# Designing a minibinder against a Weissella phage tail assembly chaperone

The target is a phage tail assembly chaperone from Weissella.

Target sequence: MNIKVEQLAKKPFEVKGSVKNLKKTYIFQKEMAQMETLTEDNQGIEVFDAMADMIEKLIDYIDTMLHLTDKQREALEDLEQQEVINIAQYIAMKIMGMDDADIKKALSGEEESDEGLVTPEAE

Starting binder sequence: MRREFSPEERRLIRRFIRRSRRRYRRFVRYVSSGGGHDPEDIARFIFRAIALLFAAQLLLFLILRR

Modelled complex:
Amino acid sequence: MNIKVEQLAKKPFEVKGSVKNLKKTYIFQKEMAQMETLTEDNQGIEVFDAMADMIEKLIDYIDTMLHLTDKQREALEDLEQQEVINIAQYIAMKIMGMDDADIKKALSGEEESDEGLVTPEAE
Amino acid sequence: MRREFSPEERRLIRRFIRRSRRRYRRFVRYVSSGGGHDPEDIARFIFRAIALLFAAQLLLFLILRR
């Protein structure tokens, strides 16, 4: 499948919808979910270390799934936190079976309006 | 390779993810601009919000892929 991340490359990334990649995606999302409870035990400056670890996991997931070059990984690390999260969510949803149209609508949500469409009736 | 989602499932996923992300972004903006919180508390709130965002996404797909 093709995953287009304009922030990292002009050409889409070729990613296989393999069981291996699906497993990596489940594990990544499970690890992110488990991190919610980790901050309850962290105190002081350890919270910032936990945030850095979370961001690194996001970057590592994206790097691993897209097989980034060092230059592309540097470009990824230079993005805003929200964009890194968006890219990670996009890849995960693609791997789990959604197509680009559905994902873009899900990720851009607040900007989308059914009332704003120029096609008032279904053909 | 994976089973394609039905149109209803796709619509549910889109709406759920969009609403979850909108609430997440509002929460982060509120906490970051709310004032009075220590930087550690702000970081903790944001960290938990991100974790919950992915937890909600994972849970949704597990339910639909049953």

All structures and binding changes here are computed predictions, not confirmed by measurement.

## F47I and A51G

Q: What happens when two residues in the binder's second helix shrink?

A: With F47I and A51G, predicted affinity increases, and this mutant becomes the incumbent, the design that further swaps build on. The starting binder could not be placed reliably on the target. Now Ile47 nestles among target Met35, Thr39, Ala50, Met51 and Met54, while Gly51 grazes target Met32, Ala33 and Met54. Less bulk may let the helix settle against this greasy surface, though neither swap is tested alone.

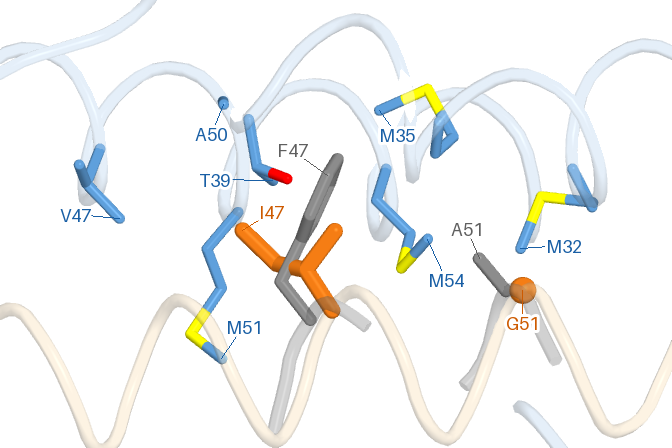
F47I and A51G near target Met35, Met51 and Met54, with old side chains gray, new ones orange and target residues blue. Only one of the repeated predictions is pictured each time, with dashes for its possible hydrogen bonds; some don't hold up in repeat predictions, and the text doesn't count them.

## R21Q

Q: How does glutamine compare with Arg21 in the binder's first helix?

A: R21Q scores below the incumbent and is dropped. Arginine hydrogen-bonds to target Asn86, Gln89 and the Leu107 backbone. Glutamine still touches Leu107 but bonds only to Asn86, probably because it is shorter and has fewer donors.

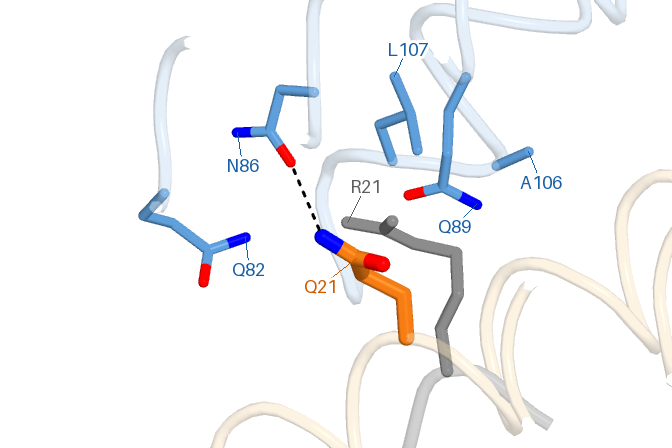
R21Q beside target Asn86, Gln89 and Leu107.

## R2L

Q: What does leucine do in place of Arg2, in the binder's opening loop?

A: Predicted binding is stronger with R2L, which is kept. Arginine had no lasting partner, whereas leucine meets target Leu22 and Met96, plausibly burying more nonpolar surface. Binder Arg21 also settles against target Gln89.

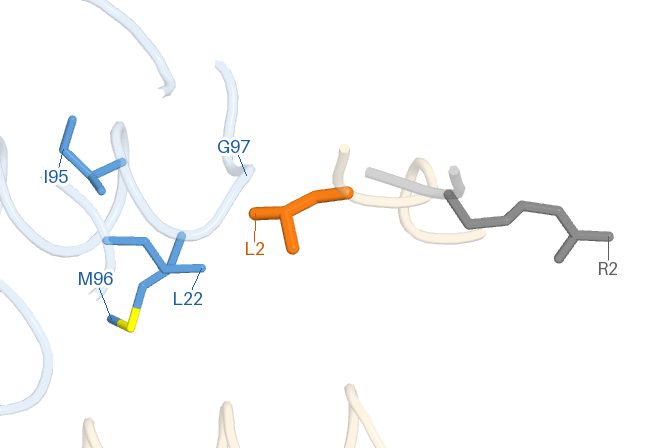
R2L near target Leu22 and Met96, with the old binder laid onto the new pose.

## A55K

Q: What if the binder's Ala55, in the second helix, becomes lysine?

A: A55K is predicted to be advantageous and joins the incumbent. Lysine keeps alanine's contact with target Ala33 and adds a salt bridge to target Glu36, the likely source of the gain.

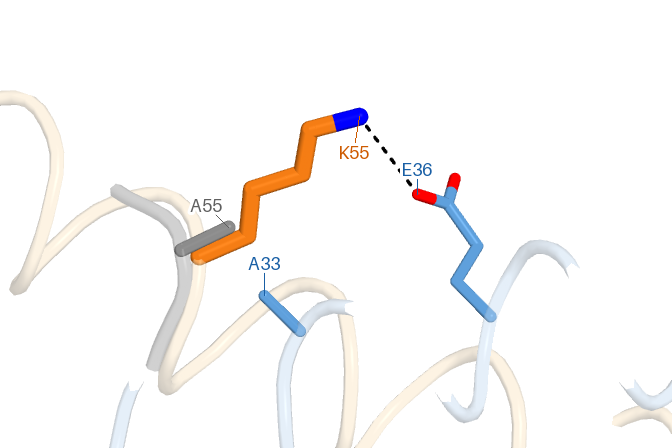
A55K beside target Ala33 and Glu36.

## F61I

Q: How does isoleucine fare in place of the binder's Phe61, late in the second helix?

A: Predicted affinity decreases sharply with F61I, so phenylalanine stays. Its ring lies against target Met93, Met96 and Met98, while isoleucine reaches only Met96. Other contacts shift both ways, but a broad aromatic face seems better suited to these flexible, sulfur-bearing side chains.

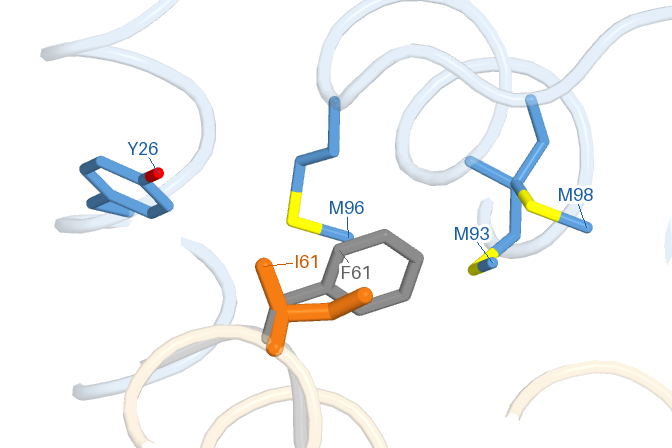
F61I near target Met93, Met96 and Met98.

## L62F

Q: What about a ring at the binder's neighboring Leu62?

A: L62F is predicted to be tolerated, without gain, and is not adopted. Leucine touches target Tyr26, while phenylalanine finds no consistent partner, suggesting that this contact contributes little.

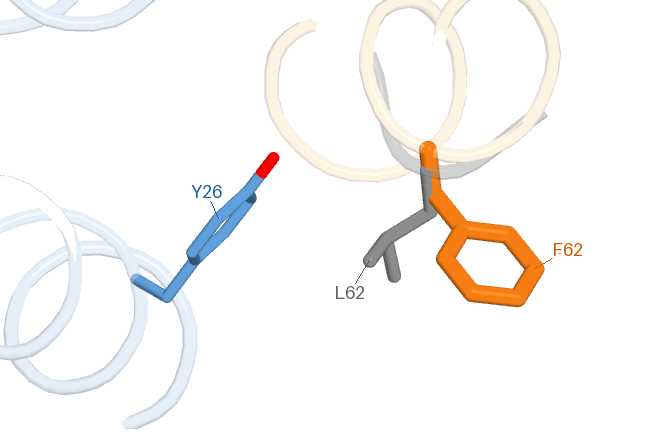
L62F near target Tyr26.

## I13W and R21Q

Q: What follows when the binder's first helix takes tryptophan at 13 and glutamine at 21?

A: With I13W and R21Q, predicted binding is weaker, and the incumbent stands. Trp13 keeps isoleucine's contact with target Met98 and adds Met93, but binder Phe61 loses both, as though the rings compete. Gln21 lacks arginine's bonds to target Asn86 and the Leu107 backbone. R21Q already scored lower alone, so tryptophan's share is uncertain.

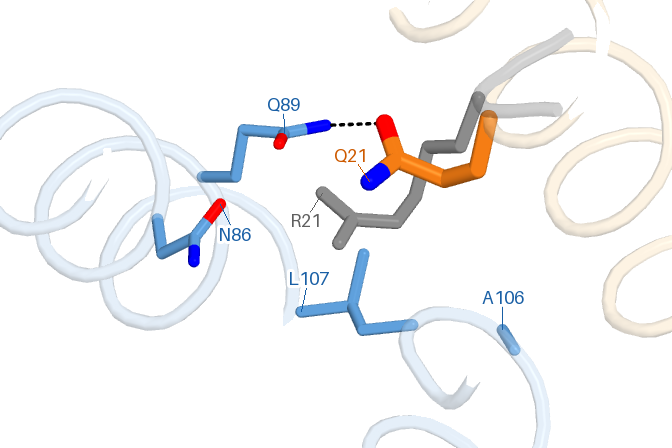
The R21Q swap of this pair, near target Asn86, Gln89 and Leu107.

## R18Q

Q: Does the charge of binder Arg18, in the first helix, matter?

A: R18Q scores about level with the incumbent, which keeps arginine. Both residues hydrogen-bond to the backbone of target Lys105, and glutamine also touches target Ala106. A neutral side chain apparently serves equally well.

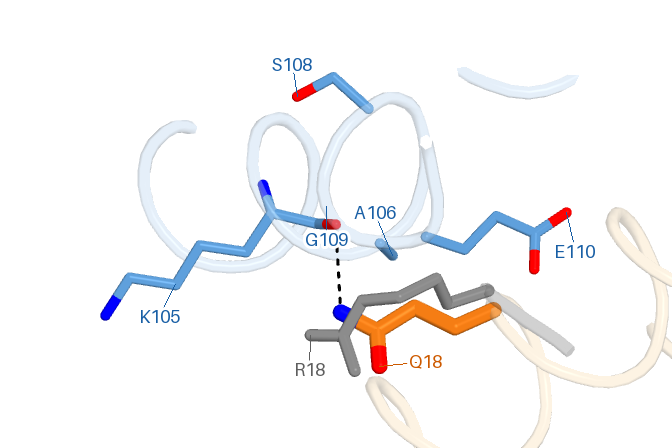
R18Q beside target Lys105 and Ala106.

## I17N and R21Q

Q: How do two amides, one turn apart, suit the binder's first helix?

A: I17N with R21Q is far less likely to bind, by the model, and is discarded. Asn17 retains isoleucine's contacts with target Met93 and Ala106, but its polar group probably suits them poorly. Gln21 again gives up hydrogen bonds, and other contacts rearrange, so the pair cannot single out a cause.

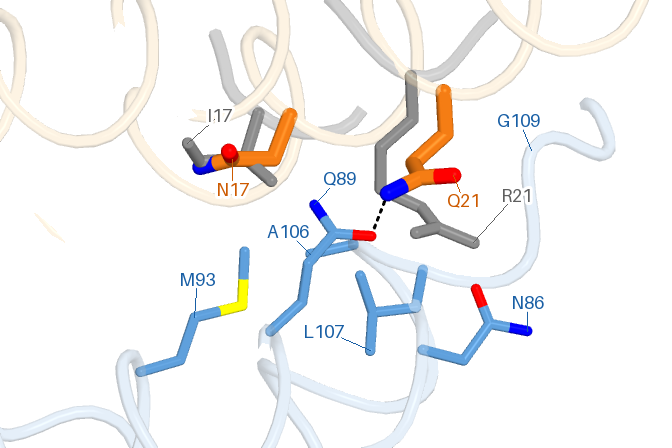
I17N and R21Q near target Asn86, Gln89, Met93 and Ala106.

## M1S

Q: What if the binder's opening loop begins with serine instead of methionine?

A: M1S scores above the incumbent and is carried forward. Methionine rested against target Val19, while serine has no stable contact. The contacts do not explain this gain.

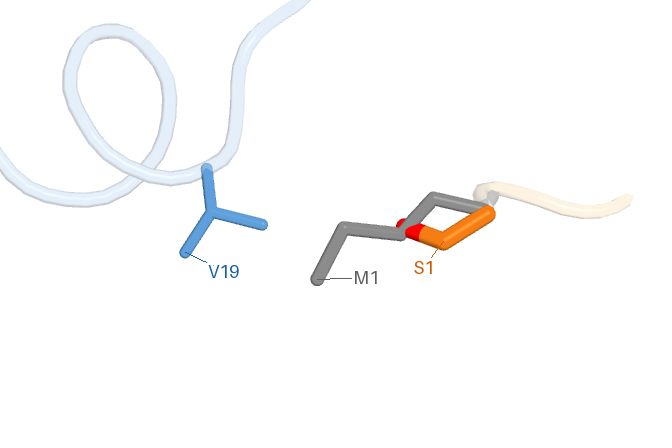
M1S near target Val19.

## I13W and F16L

Q: How does tryptophan at binder position 13 behave alongside leucine at 16?

A: I13W with F16L is predicted to be very damaging, and neither is kept. Trp13 again adds target Met93 to its Met98 contact, while binder Phe61 loses both. Position 16 holds no steady contact before or after. Crowding of Phe61 is plausible, but F16L might also affect the binder's own fold.

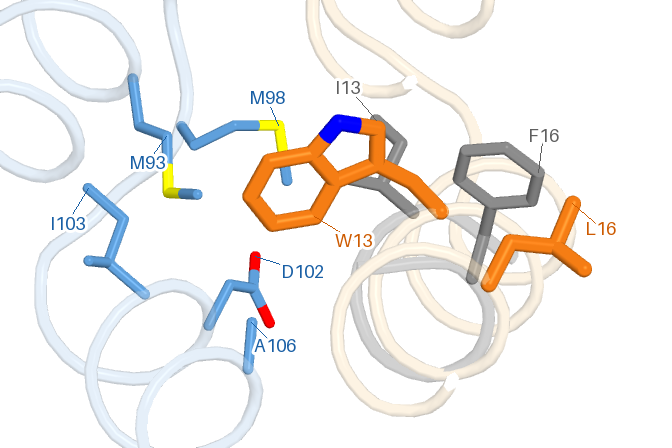
I13W and F16L with target Met93, Met98 and Ala106.

## I17L

Q: What changes when binder Ile17 becomes its isomer, leucine?

A: Predicted binding is much weaker with I17L, so isoleucine remains. Leucine keeps target Met93 and Ala106 and even adds Met98, but binder Phe61 loses Met93. Branching shape seems to matter where side chains share a patch.

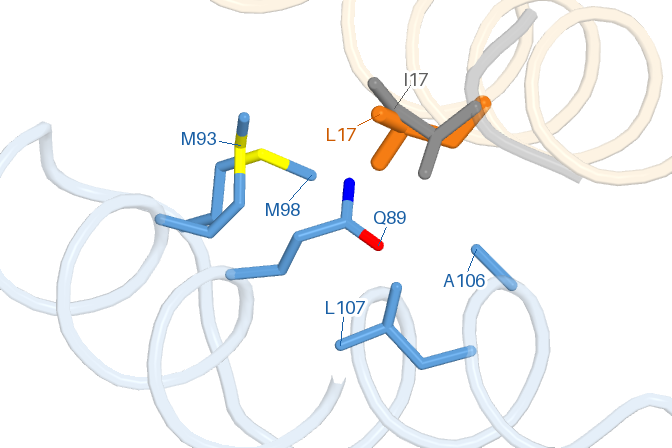
I17L near target Met93, Met98 and Ala106.

## I17N

Q: And what does asparagine do there on its own?

A: I17N scores far below the incumbent and is dropped. Asparagine keeps target Met93 but loses Ala106. Binder Arg10, Phe54 and Phe61 also lose packing with target Asp102, Ala88 and Met93, respectively. Together with I17L, this suggests that the site favors both isoleucine's shape and its nonpolar character.

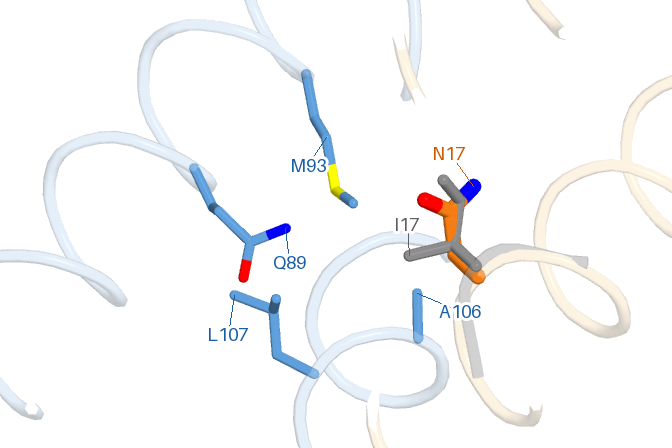
I17N near target Met93 and Ala106.

## R14V and S32R

Q: What if the binder's first helix loses one arginine and gains another?

A: Predicted affinity increases with R14V and S32R, and both are kept. Arg14 formed a salt bridge with target Asp102 but sat near the like-charged target Lys105. Valine touches both without either charge interaction, and binder Arg18 now leans on target Lys105 and Ala106. Arg32 just brushes target Gln81, where serine had no regular partner. Relief of repulsion may help, but neither swap is isolated.

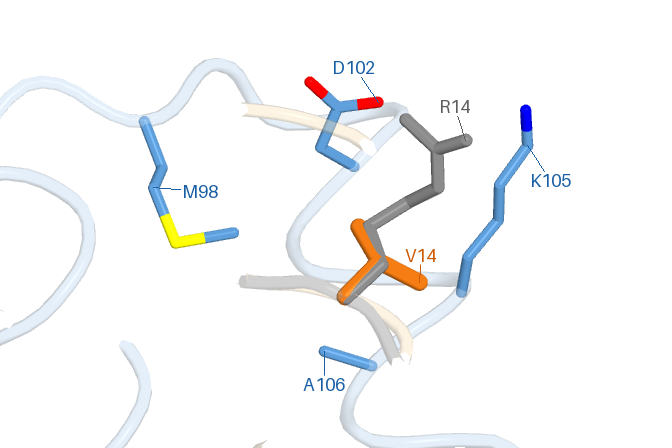
R14V beside target Asp102 and Lys105.

## Y24F

Q: What does the hydroxyl of binder Tyr24, in the first helix, contribute?

A: Y24F leaves predicted affinity about unchanged, and tyrosine stays. Its hydrogen bond to target Gln82 gives way to glancing contacts with Gln82 and Ile85, so that bond appears dispensable.

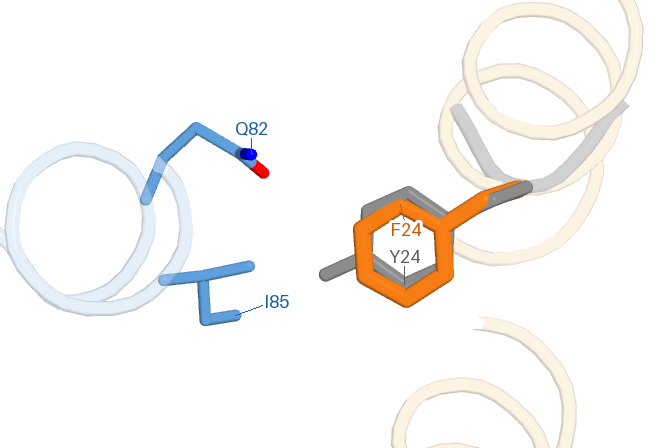
Y24F beside target Gln82 and Ile85.

## F61D

Q: How does an acidic residue fare at binder position 61?

A: F61D makes predicted binding far weaker and is rejected. Of phenylalanine's target partners, Met93, Met96 and Met98, aspartate keeps only Met96. Although some contacts form elsewhere, binder Leu2 and Arg65 lose their hold on Met96. As with F61I, losing the ring is probably costly, here with a charge placed among nonpolar neighbors.

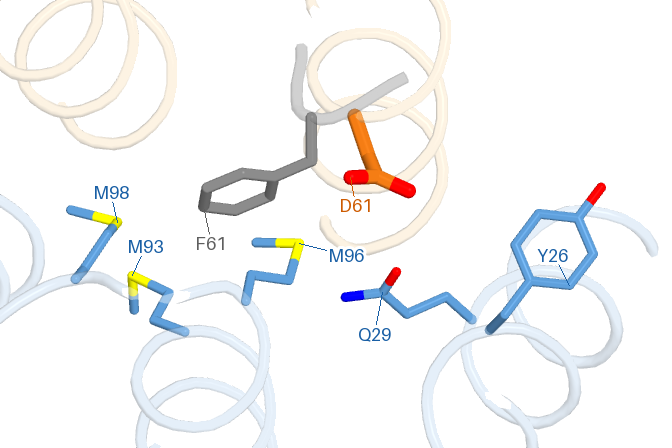
F61D near target Met93, Met96 and Met98.

## L52R

Q: What does arginine bring in place of binder Leu52, in the second helix?

A: L52R is about as likely to bind as the incumbent, by the model, and is not kept. Arginine preserves the contact with target Glu36 and adds a salt bridge. Binder Lys55 already pairs with Glu36, which may leave little to gain.

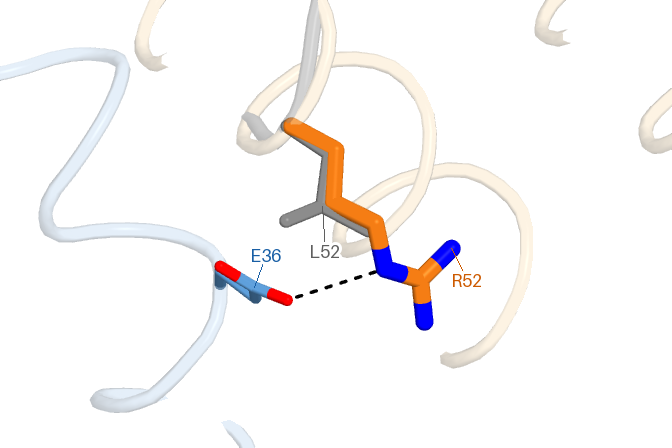
L52R beside target Glu36.

## L59R

Q: And what of arginine at binder Leu59, two turns farther along?

A: L59R is predicted to be tolerated but no better, so the incumbent stands. Neither residue engages the target steadily, which may explain the indifference, although binder Phe54 loses contact with target Ala88.

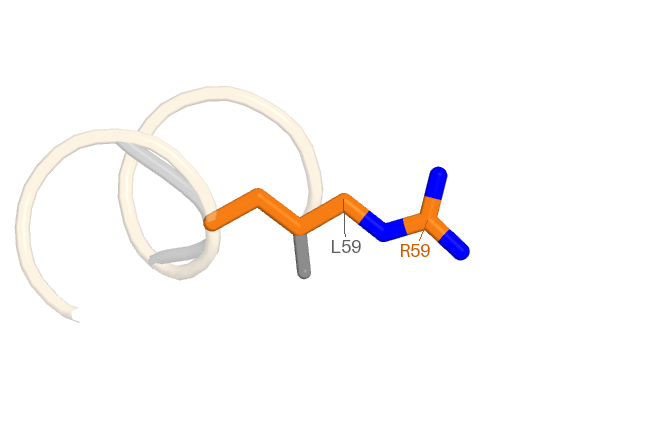
L59R, with no target residue close enough to draw.

## The resulting design

The best design carries M1S, R2L, R14V, S32R, F47I, A51G and A55K. It scores far above the start, with a confidently predicted interface.

Final sequence: SLREFSPEERRLIVRFIRRSRRRYRRFVRYVRSGGGHDPEDIARFIIRAIGLLFKAQLLLFLILRR

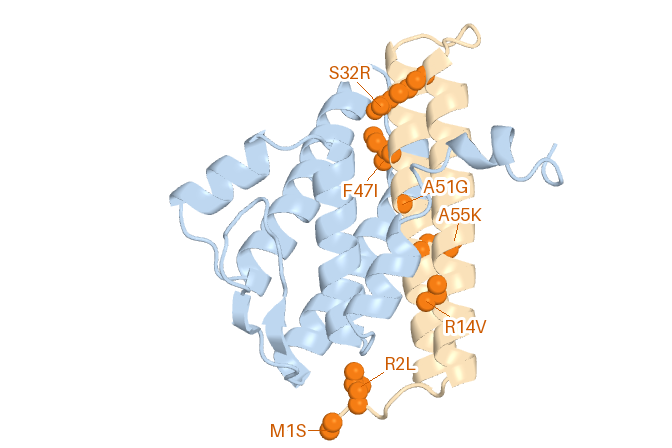
The final complex, with the target pale blue, the binder pale orange and changed side chains as orange spheres.

## What this target wants

The predictions favor well-fitted nonpolar side chains on two methionine-rich patches. Around target Met93, Met96 and Met98, that means aromatic Phe61 and branched Ile17 on the binder, flanked by Ile13 and Leu2. Around target Met35, Met51 and Met54, it means binder Ile47 together with tiny Gly51. Binder Phe54 and Leu58 also make broad contacts, though neither was varied.

Among polar residues, the predictions favor binder Arg21 bonding to target Asn86, Gln89 and the Leu107 backbone, and binder Lys55 pairing with target Glu36. They also favor binder Ser1, and Val14 combined with Arg32. Binder positions 18, 24, 52, 59 and 62 tolerate the swaps tried.

They disfavor removing the ring at 61, changing shape or polarity at 17, shortening Arg21 to glutamine and, less certainly, placing tryptophan at 13.